# Engineering a nanobody against an ankyrin repeat protein

The target was an ankyrin repeat protein from Pseudomonadota.

Target sequence: MRTDLCLALMTDTDPDWYELRNALYAGDYDRSAALVASRPELIHLMNGIGETVLHFLAVENDQAAVAWLHSRGADVNTKNSFKEPVVFEVAALGYKELFLWLVTAGADPFTEGSDGQGIVDHLLEYDKDEMVDWVRSQVNGL

Starting nanobody, numbered sequentially: QVQLVESGGGLVQPGRSLRLSCAASGYTISFSRVAWYRQAPGKQRELVASITSGGYTAYADSVKGRFTISRDNGKNTVYLQMNSLKPEDTAVYYCNVVDEDYWGQGTQVTVSS

Structure prediction before any mutation:
Amino acid sequence: MRTDLCLALMTDTDPDWYELRNALYAGDYDRSAALVASRPELIHLMNGIGETVLHFLAVENDQAAVAWLHSRGADVNTKNSFKEPVVFEVAALGYKELFLWLVTAGADPFTEGSDGQGIVDHLLEYDKDEMVDWVRSQVNGL
Amino acid sequence: QVQLVESGGGLVQPGRSLRLSCAASGYTISFSRVAWYRQAPGKQRELVASITSGGYTAYADSVKGRFTISRDNGKNTVYLQMNSLKPEDTAVYYCNVVDEDYWGQGTQVTVSS
Repeated sequence: MRTDLCLALMTDTDPDWYELRNALYAGDYDRSAALVASRPELIHLMNGIGETVLHFLAVENDQAAVAWLHSRGADVNTKNSFKEPVVFEVAALGYKELFLWLVTAGADPFTEGSDGQGIVDHLLEYDKDEMVDWVRSQVNGL
Repeated sequence: QVQLVESGGGLVQPGRSLRLSCAASGYTISFSRVAWYRQAPGKQRELVASITSGGYTAYADSVKGRFTISRDNGKNTVYLQMNSLKPEDTAVYYCNVVDEDYWGQGTQVTVSS
């Protein structure tokens, strides 16, 4: 396979995914709204590691952009290509305010990730003992 | 000009280890997500591992417990430590800066007796 053809075949993320991400990074909500209006399925497209734009920006702790995307129908319960839910990554990264916002917005803290792991098991695997205690304090039944 | 250069591939016997490097130039990768992919002949490219800017790692089930992704931001480099290699790991390995969709040219790993 030719080098330039090989690189083109490996580019599997729709350019509009990056356009929406970039507009939200810039705080350009007029541009973001125009993109979503012209192509409503855009909020469901995934990048090469299985992240929607909402999922990507949640990992970046951008609550304003996450909330905006959610208000346009973006799913707070997606899982990346490693089967990791948005809420697991946000908890493992220690984004407490965003975690609580996500749960209030409908993210399921009892969802399962890879191999059927719950959020507590996930956090223990990542040596996040303080976050284990914290999520248990915020969500009954964990 | 952004360049990602993978290195560290080679021919090894099953059960051995290799360490792949992805060195970036023209771009600072310390604030980006980086992923390793692999592609065996005649197969679809598959995601192997990723690391966030904050150091959060994730792995495909087929490599969990054997492969470790890490980063050294001072060297502008991401690594893939591959232990207990199997013939099924034979592939060209590519690094990808997810945030900007930059790709390297790949490094060949061959696991064969």

Every structure and binding outcome described here came from computation, and none from measurement.

## Arg33→Lys/Asp101→Asn

The first mutant combined Arg33→Lys in CDR1 with Asp101→Asn in CDR3, and predicted binding was essentially unchanged. Arg33 had formed salt bridges with target Glu51 and Glu60 while lying against Ile49, Phe56 and Val59. The shorter lysine kept only the Glu51 bridge and the Ile49 contact, and Asn101 rested on target Tyr18 as the aspartate had. Retaining the positive charge may have been sufficient. The starting design remained the parent.

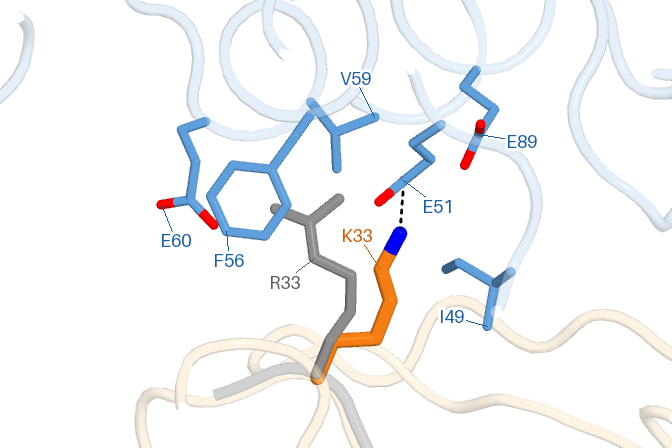
Arg33→Lys, with the old side chain in gray, the new one in orange, and target residues including Ile49, Glu51 and Glu60 in blue. The close-ups each come from a single predicted structure, whose polar contacts are dashed; some don't hold up in repeat predictions, and the text doesn't count them.

## Arg33→Ser/Ala58→Asp

Pairing Arg33→Ser with Ala58→Asp in CDR2 gave a large predicted loss. The mutant could not be placed reliably on the target. Serine lacks the charge and reach needed for the arginine's salt bridges, and aspartate introduced a charge where Ala58 had touched target Phe82. Either replacement could have been responsible.

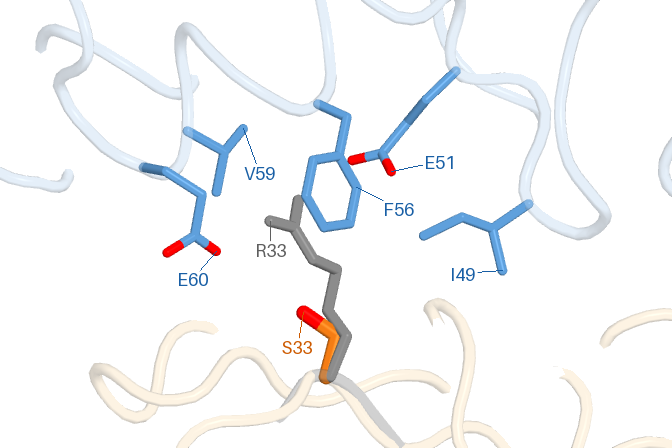
Arg33→Ser superimposed on the parent's pose, near target Glu51, Phe56 and Glu60.

## Tyr56→Arg/Val98→Met

Predicted binding was greatly reduced by Tyr56→Arg in CDR2 together with Val98→Met in CDR3. In the parent, Tyr56 had hydrogen-bonded to target Glu84 and His122 and lain against Ala92 and Tyr126, while Val98 touched target Ile49. No dependable complex emerged for the mutant. Long, flexible side chains may have been poor substitutes for a flat ring and a compact branch.

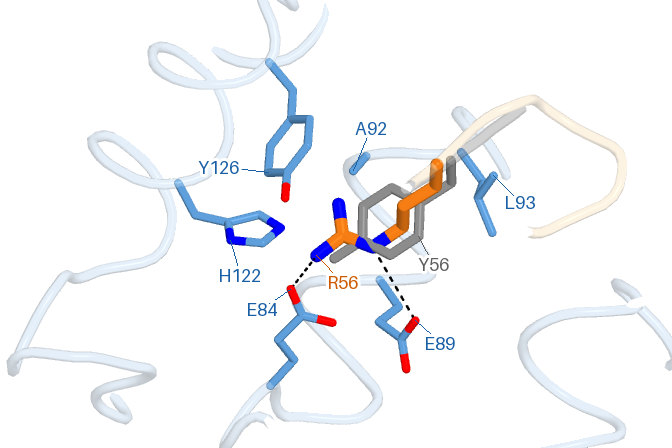
Tyr56→Arg with target Glu84, Ala92, His122 and Tyr126.

## Val98→Leu

The single replacement Val98→Leu came out behind in the prediction. Leucine preserved the backbone hydrogen bond to target Tyr18 and the contact with Ile49, and it also reached Gly48. Elsewhere, binder Tyr94 lost contact with target Met10. The extra bulk may have nudged the nanobody out of position, so that more local contact did not mean a better fit.

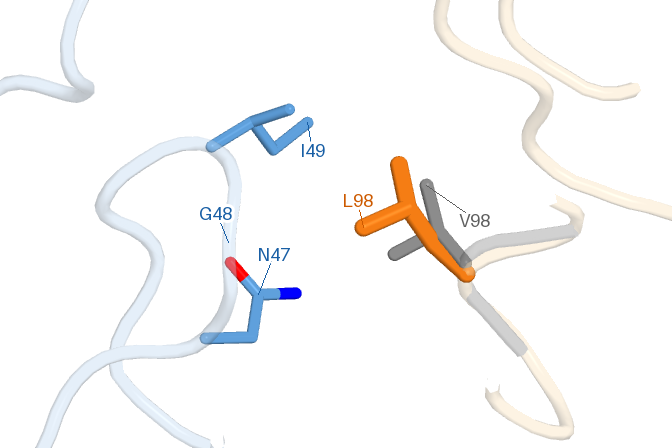
Val98→Leu beside target Asn47, Gly48 and Ile49.

## Tyr59→Val/Asp99→Pro

Tyr59→Val in CDR2 with Asp99→Pro in CDR3 was predicted to be damaging. Position 59 only grazed target Phe82 in either form. Proline removed a negative charge near target Glu60 and nestled against Trp17, Tyr18, Arg21 and Phe56. However, the backbone hydrogen bond to target Arg21 disappeared, and the one to Tyr18 passed from binder Val98 to Pro99. Proline's rigid ring may have distorted the loop.

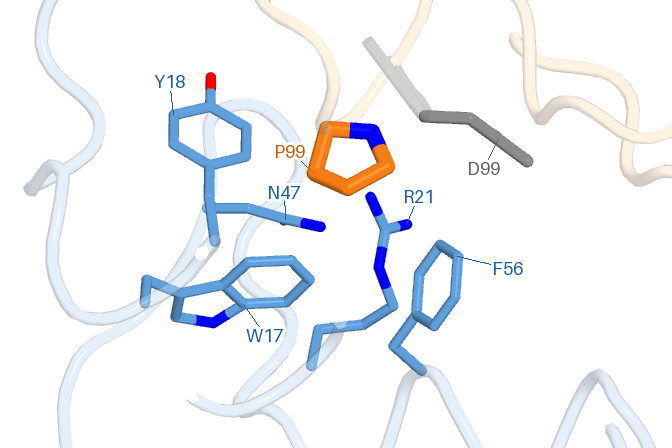
Asp99→Pro among target Trp17, Tyr18, Arg21 and Phe56.

## Arg33→Glu/Asp101→Lys

The charge reversals Arg33→Glu/Asp101→Lys had a strongly negative predicted effect. The mutant's position on the target was uncertain, but in the parent's arrangement Glu33 would have faced target Glu51 and Glu60, turning attraction into repulsion. This was a plausible cause, although a contribution from Lys101 could not be excluded.

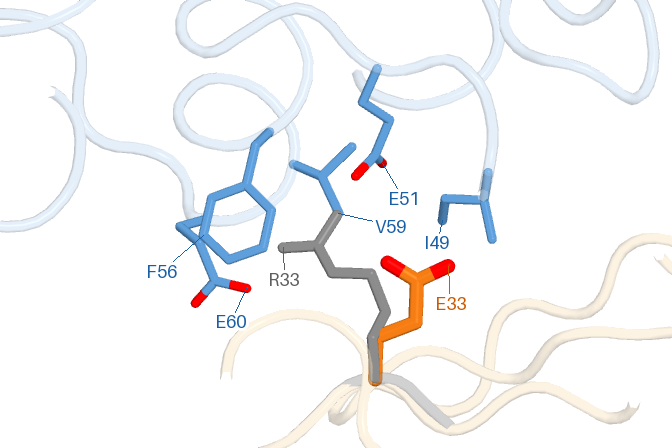
Arg33→Glu laid onto the parent's pose, with target Glu51, Val59 and Glu60.

## Tyr56→Phe/Tyr59→Glu

With Tyr56→Phe/Tyr59→Glu, both in CDR2, predicted binding was improved. Lacking the hydroxyl, binder Phe56 gave up the hydrogen bonds to target Glu84 and His122 and settled against Ala92, Leu93, Tyr126 and Lys128. A buried hydroxyl must shed its water, and its hydrogen bonds do not always repay that cost, so a plain ring may have suited this patch better.

Glu59 hardly touched the target. Elsewhere, binder Lys64 gained a salt bridge with target Asp115, and binder Val98 reached target Asn47. Both replacements were carried into the new parent.

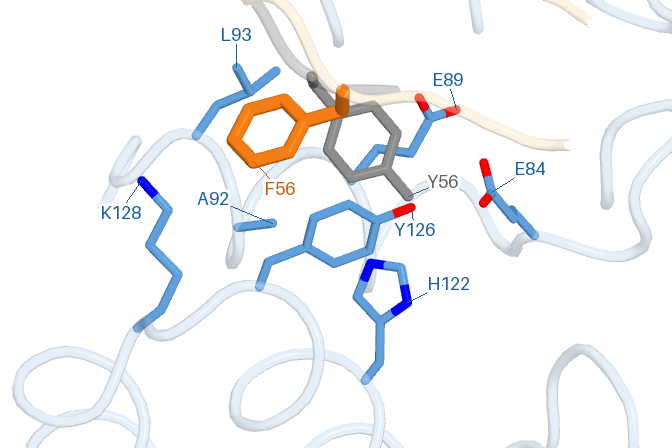
Tyr56→Phe with target Glu84, Ala92, Leu93, His122, Tyr126 and Lys128.

## Ser53→Gly

Ser53→Gly in CDR2 produced a predicted gain and joined the parent. Serine had only brushed target Glu60, and glycine only brushed Val59, so the contacts did not explain the result. Glycine allows backbone angles that other residues disfavor, which may have eased the loop into place.

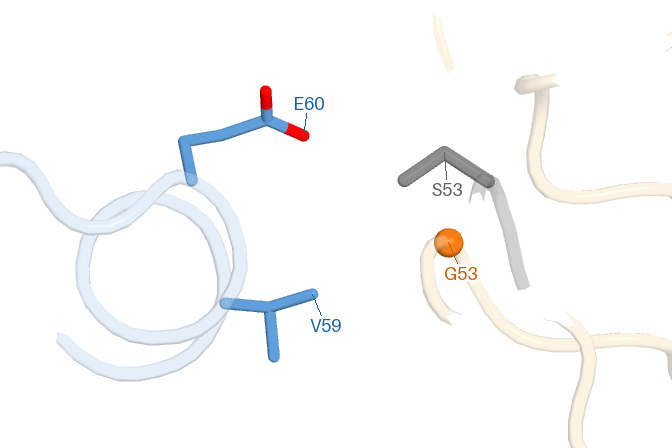
Ser53→Gly near target Val59 and Glu60.

## Phe56→Tyr/Asp99→Glu

The mutant Phe56→Tyr/Asp99→Glu fell far behind the parent in the prediction. Tyr56 recovered its hydrogen bonds to target Glu84 and His122. Glu99, like the aspartate, made a backbone hydrogen bond to target Arg21 and stayed near the like-charged Glu60. Binder Tyr37 lost its packing against target Gly48, but new polar contacts formed elsewhere, leaving the size of the loss unexplained.

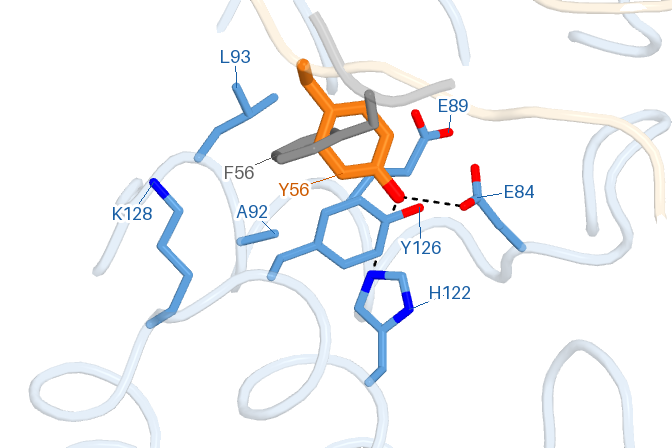
Binder Phe56→Tyr with target Glu84, Leu93, His122 and Tyr126.

## Ala58→Val

Predicted binding was reduced by Ala58→Val. Both side chains rested on target Phe82, but in the mutant, binder Tyr37 no longer packed against target Gly48. The space beside Phe82 probably accommodated a methyl group more easily than a branched side chain.

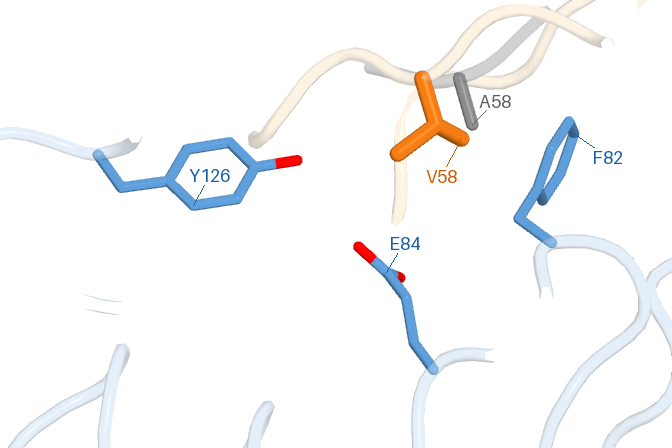
Ala58→Val beside target Phe82, Glu84 and Tyr126.

## Phe56→Tyr

Made alone, the binder replacement Phe56→Tyr gave a predicted loss. The hydroxyl again bonded to target Glu84 and His122, while the ring lost Leu93 and Lys128. This mutant isolated the preference for phenylalanine over tyrosine. Because the loss was smaller than with Phe56→Tyr/Asp99→Glu, it also suggested that Glu99 had carried a cost of its own.

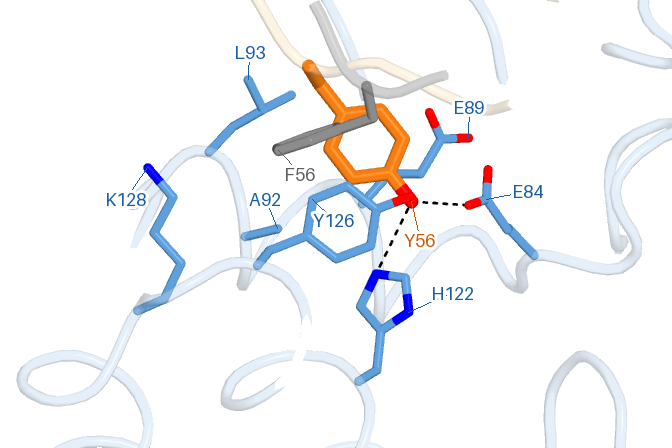
Binder Phe56→Tyr with target Glu84, Leu93, His122 and Lys128.

## Ala35→Leu/Phe56→Tyr

Combining Ala35→Leu in CDR1 with Phe56→Tyr was predicted to be severely damaging. Leucine pressed against target Ile49, which alanine had scarcely reached, while binder Val98 lost its packing on Ile49 and binder Tyr37 its packing on target Gly48. Tyr56 bonded to target Glu84 but made no contact with Ala92 or Leu93. The loss exceeded that from tyrosine alone, suggesting that leucine had crowded its neighbors off the target loop.

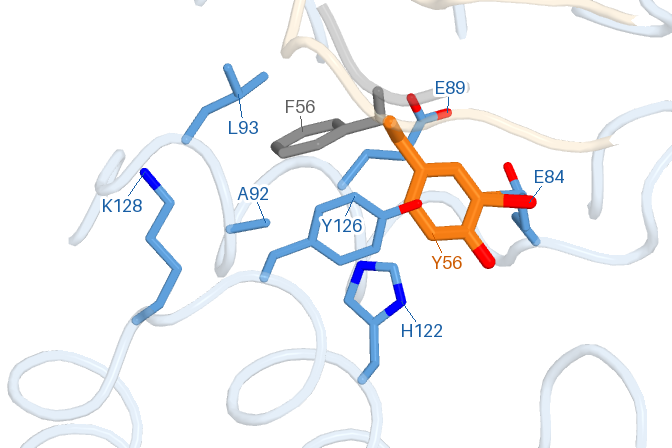
Binder Phe56→Tyr with target Glu84, Ala92, His122 and Tyr126.

## Thr52→Ile/Asp101→Asn

Thr52→Ile in CDR2 with Asp101→Asn came out ahead in the prediction. Threonine had made little contact in the parent, whereas the nonpolar isoleucine lay against target Phe82. Asn101 removed a negative charge near target Asp12, kept the Tyr18 contact and hydrogen-bonded to Thr11. Elsewhere, binder Asp61 gained a salt bridge with target Lys83 but approached the like-charged Asp115, and binder Thr57 lost its backbone hydrogen bond to target Tyr126. Either replacement could have supplied the gain, and both entered the parent.

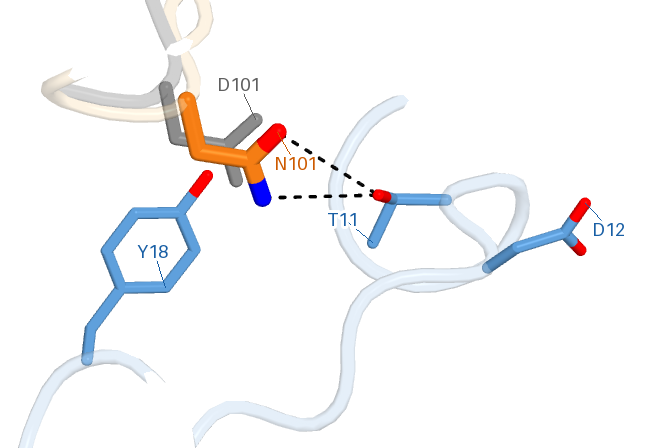
Asp101→Asn with target Thr11, Asp12 and Tyr18.

## Gly54→Asn/Asp99→Glu

The predicted effect of Gly54→Asn in CDR2 with Asp99→Glu was negative. Gly54 had skimmed target Val59 and Leu93, and asparagine found no lasting partner. Glu99 reproduced the aspartate's contacts, including its closeness to target Glu60. Binder Thr57 regained its bond to target Tyr126, but binder Ile52 lost target Phe82, hinting at a shift in CDR2. The effects of the two replacements could not be separated.

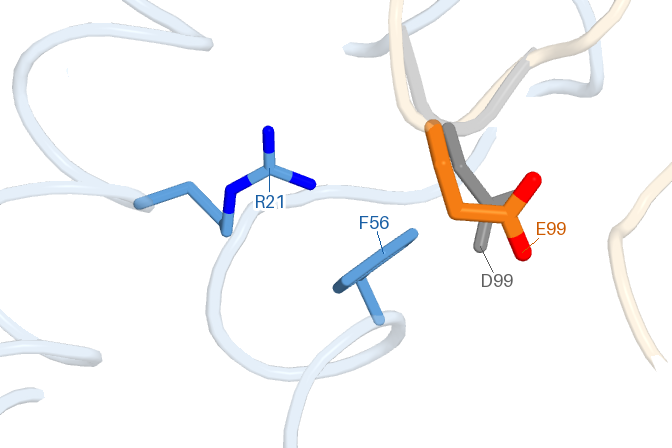
Asp99→Glu beside target Arg21 and Phe56.

## Glu59→Arg/Glu100→Tyr

Glu59→Arg with Glu100→Tyr in CDR3 was predicted to be tolerated, with no clear gain, and the parent was retained. Before and after, position 59 only grazed target Phe82, and position 100 only grazed target Tyr18 and Arg21. Their peripheral location probably explained why such large chemical changes mattered so little.

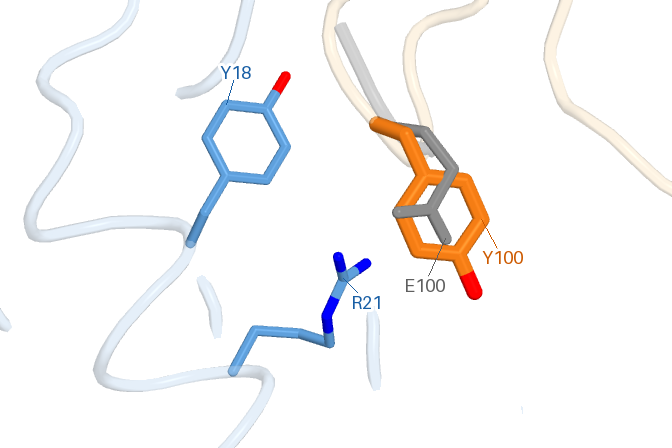
Glu100→Tyr near target Tyr18 and Arg21.

## Arg33→Tyr/Phe56→Met

A large predicted loss followed the binder replacements Arg33→Tyr/Phe56→Met. No trustworthy arrangement of the complex was obtained. Tyrosine could not reproduce the salt bridges to target Glu51 and Glu60, and methionine lacked the ring that had rested against target Leu93 and Tyr126, so both sites may have suffered.

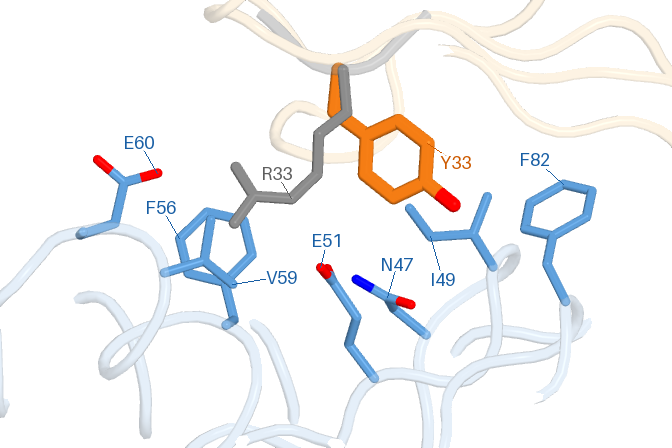
Arg33→Tyr superimposed on the parent's pose, among target Ile49, Glu51, Phe56 and Glu60.

## Val98→Tyr/Asp99→Leu

Predicted binding was sharply reduced by the adjacent CDR3 replacements Val98→Tyr/Asp99→Leu. In the parent, this stretch of backbone had hydrogen-bonded to target Tyr18 and Arg21, but the mutant's contacts could not be assigned with confidence. Tyrosine may have been too large for the space beside target Asn47 and Ile49, consistent with Val98→Leu, although Leu99 could also have contributed.

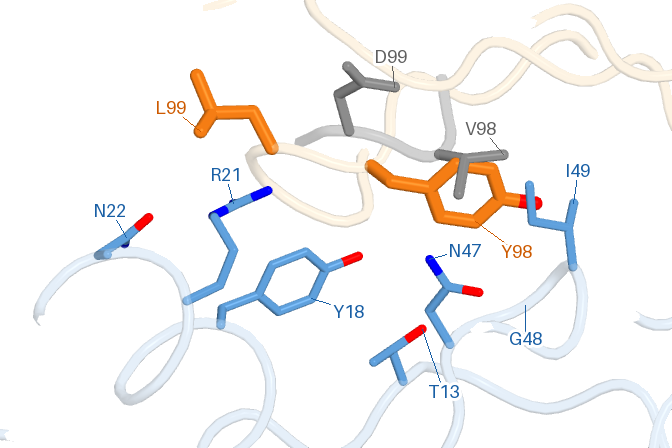
Val98→Tyr/Asp99→Leu with target Tyr18, Arg21, Asn47 and Ile49.

## Arg33→Tyr/Ser50→Ala

Arg33→Tyr with Ser50→Ala in CDR2 was predicted to be highly damaging, and the mutant had no well-defined place on the target. Ser50 had touched target Phe82, and alanine removed only its hydroxyl. Loss of the arginine's salt bridges seemed the likelier cause, though neither replacement was tested alone.

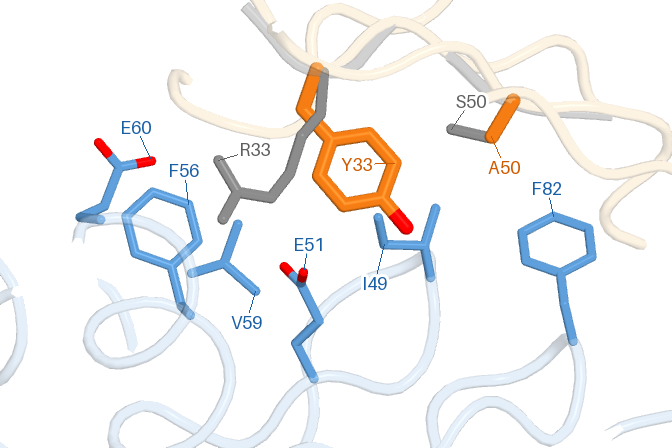
Arg33→Tyr/Ser50→Ala laid onto the parent's pose, with target Glu51, Glu60 and Phe82.

## The final design

The best design carried Thr52→Ile/Ser53→Gly/Tyr56→Phe/Tyr59→Glu/Asp101→Asn. Its predicted binding was greatly improved over that of the starting nanobody, and its interface was modelled with confidence.

Final sequence: QVQLVESGGGLVQPGRSLRLSCAASGYTISFSRVAWYRQAPGKQRELVASIIGGGFTAEADSVKGRFTISRDNGKNTVYLQMNSLKPEDTAVYYCNVVDENYWGQGTQVTVSS

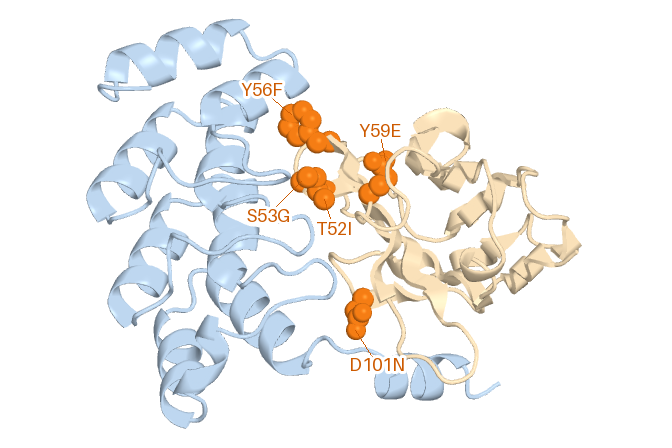
The whole final complex, with the target in pale blue, the binder in pale orange and the side chains that differ from the start as orange spheres.

## What the target wanted from a binder

The predictions favored a positive side chain at binder position 33, where arginine paired with target Glu51 and Glu60. Lysine was tolerated, whereas every mutant lacking that charge fell far behind, although each also carried a second replacement. At binder position 56, phenylalanine was preferred to tyrosine against target Ala92, Leu93, Tyr126 and Lys128.

In the favored design, binder Leu47, Ser50, Ile52 and a small Ala58 surrounded target Phe82, with glycine preferred to serine at position 53. In CDR3, a compact Val98 and Asp99 held target Tyr18 and Arg21 through backbone hydrogen bonds, and a neutral Asn101 bonded to target Thr11. Framework residues Tyr37, Arg45, Asp61, Lys64 and Trp103 also contacted the target but were never varied, while binder positions 59 and 100 appeared permissive.

The predictions argued against added bulk at binder positions 35, 58 and 98 and, less directly, against glutamate or proline at 99. On this surface, an extra hydrogen bond or a larger side chain was often a poor trade for packing already in place.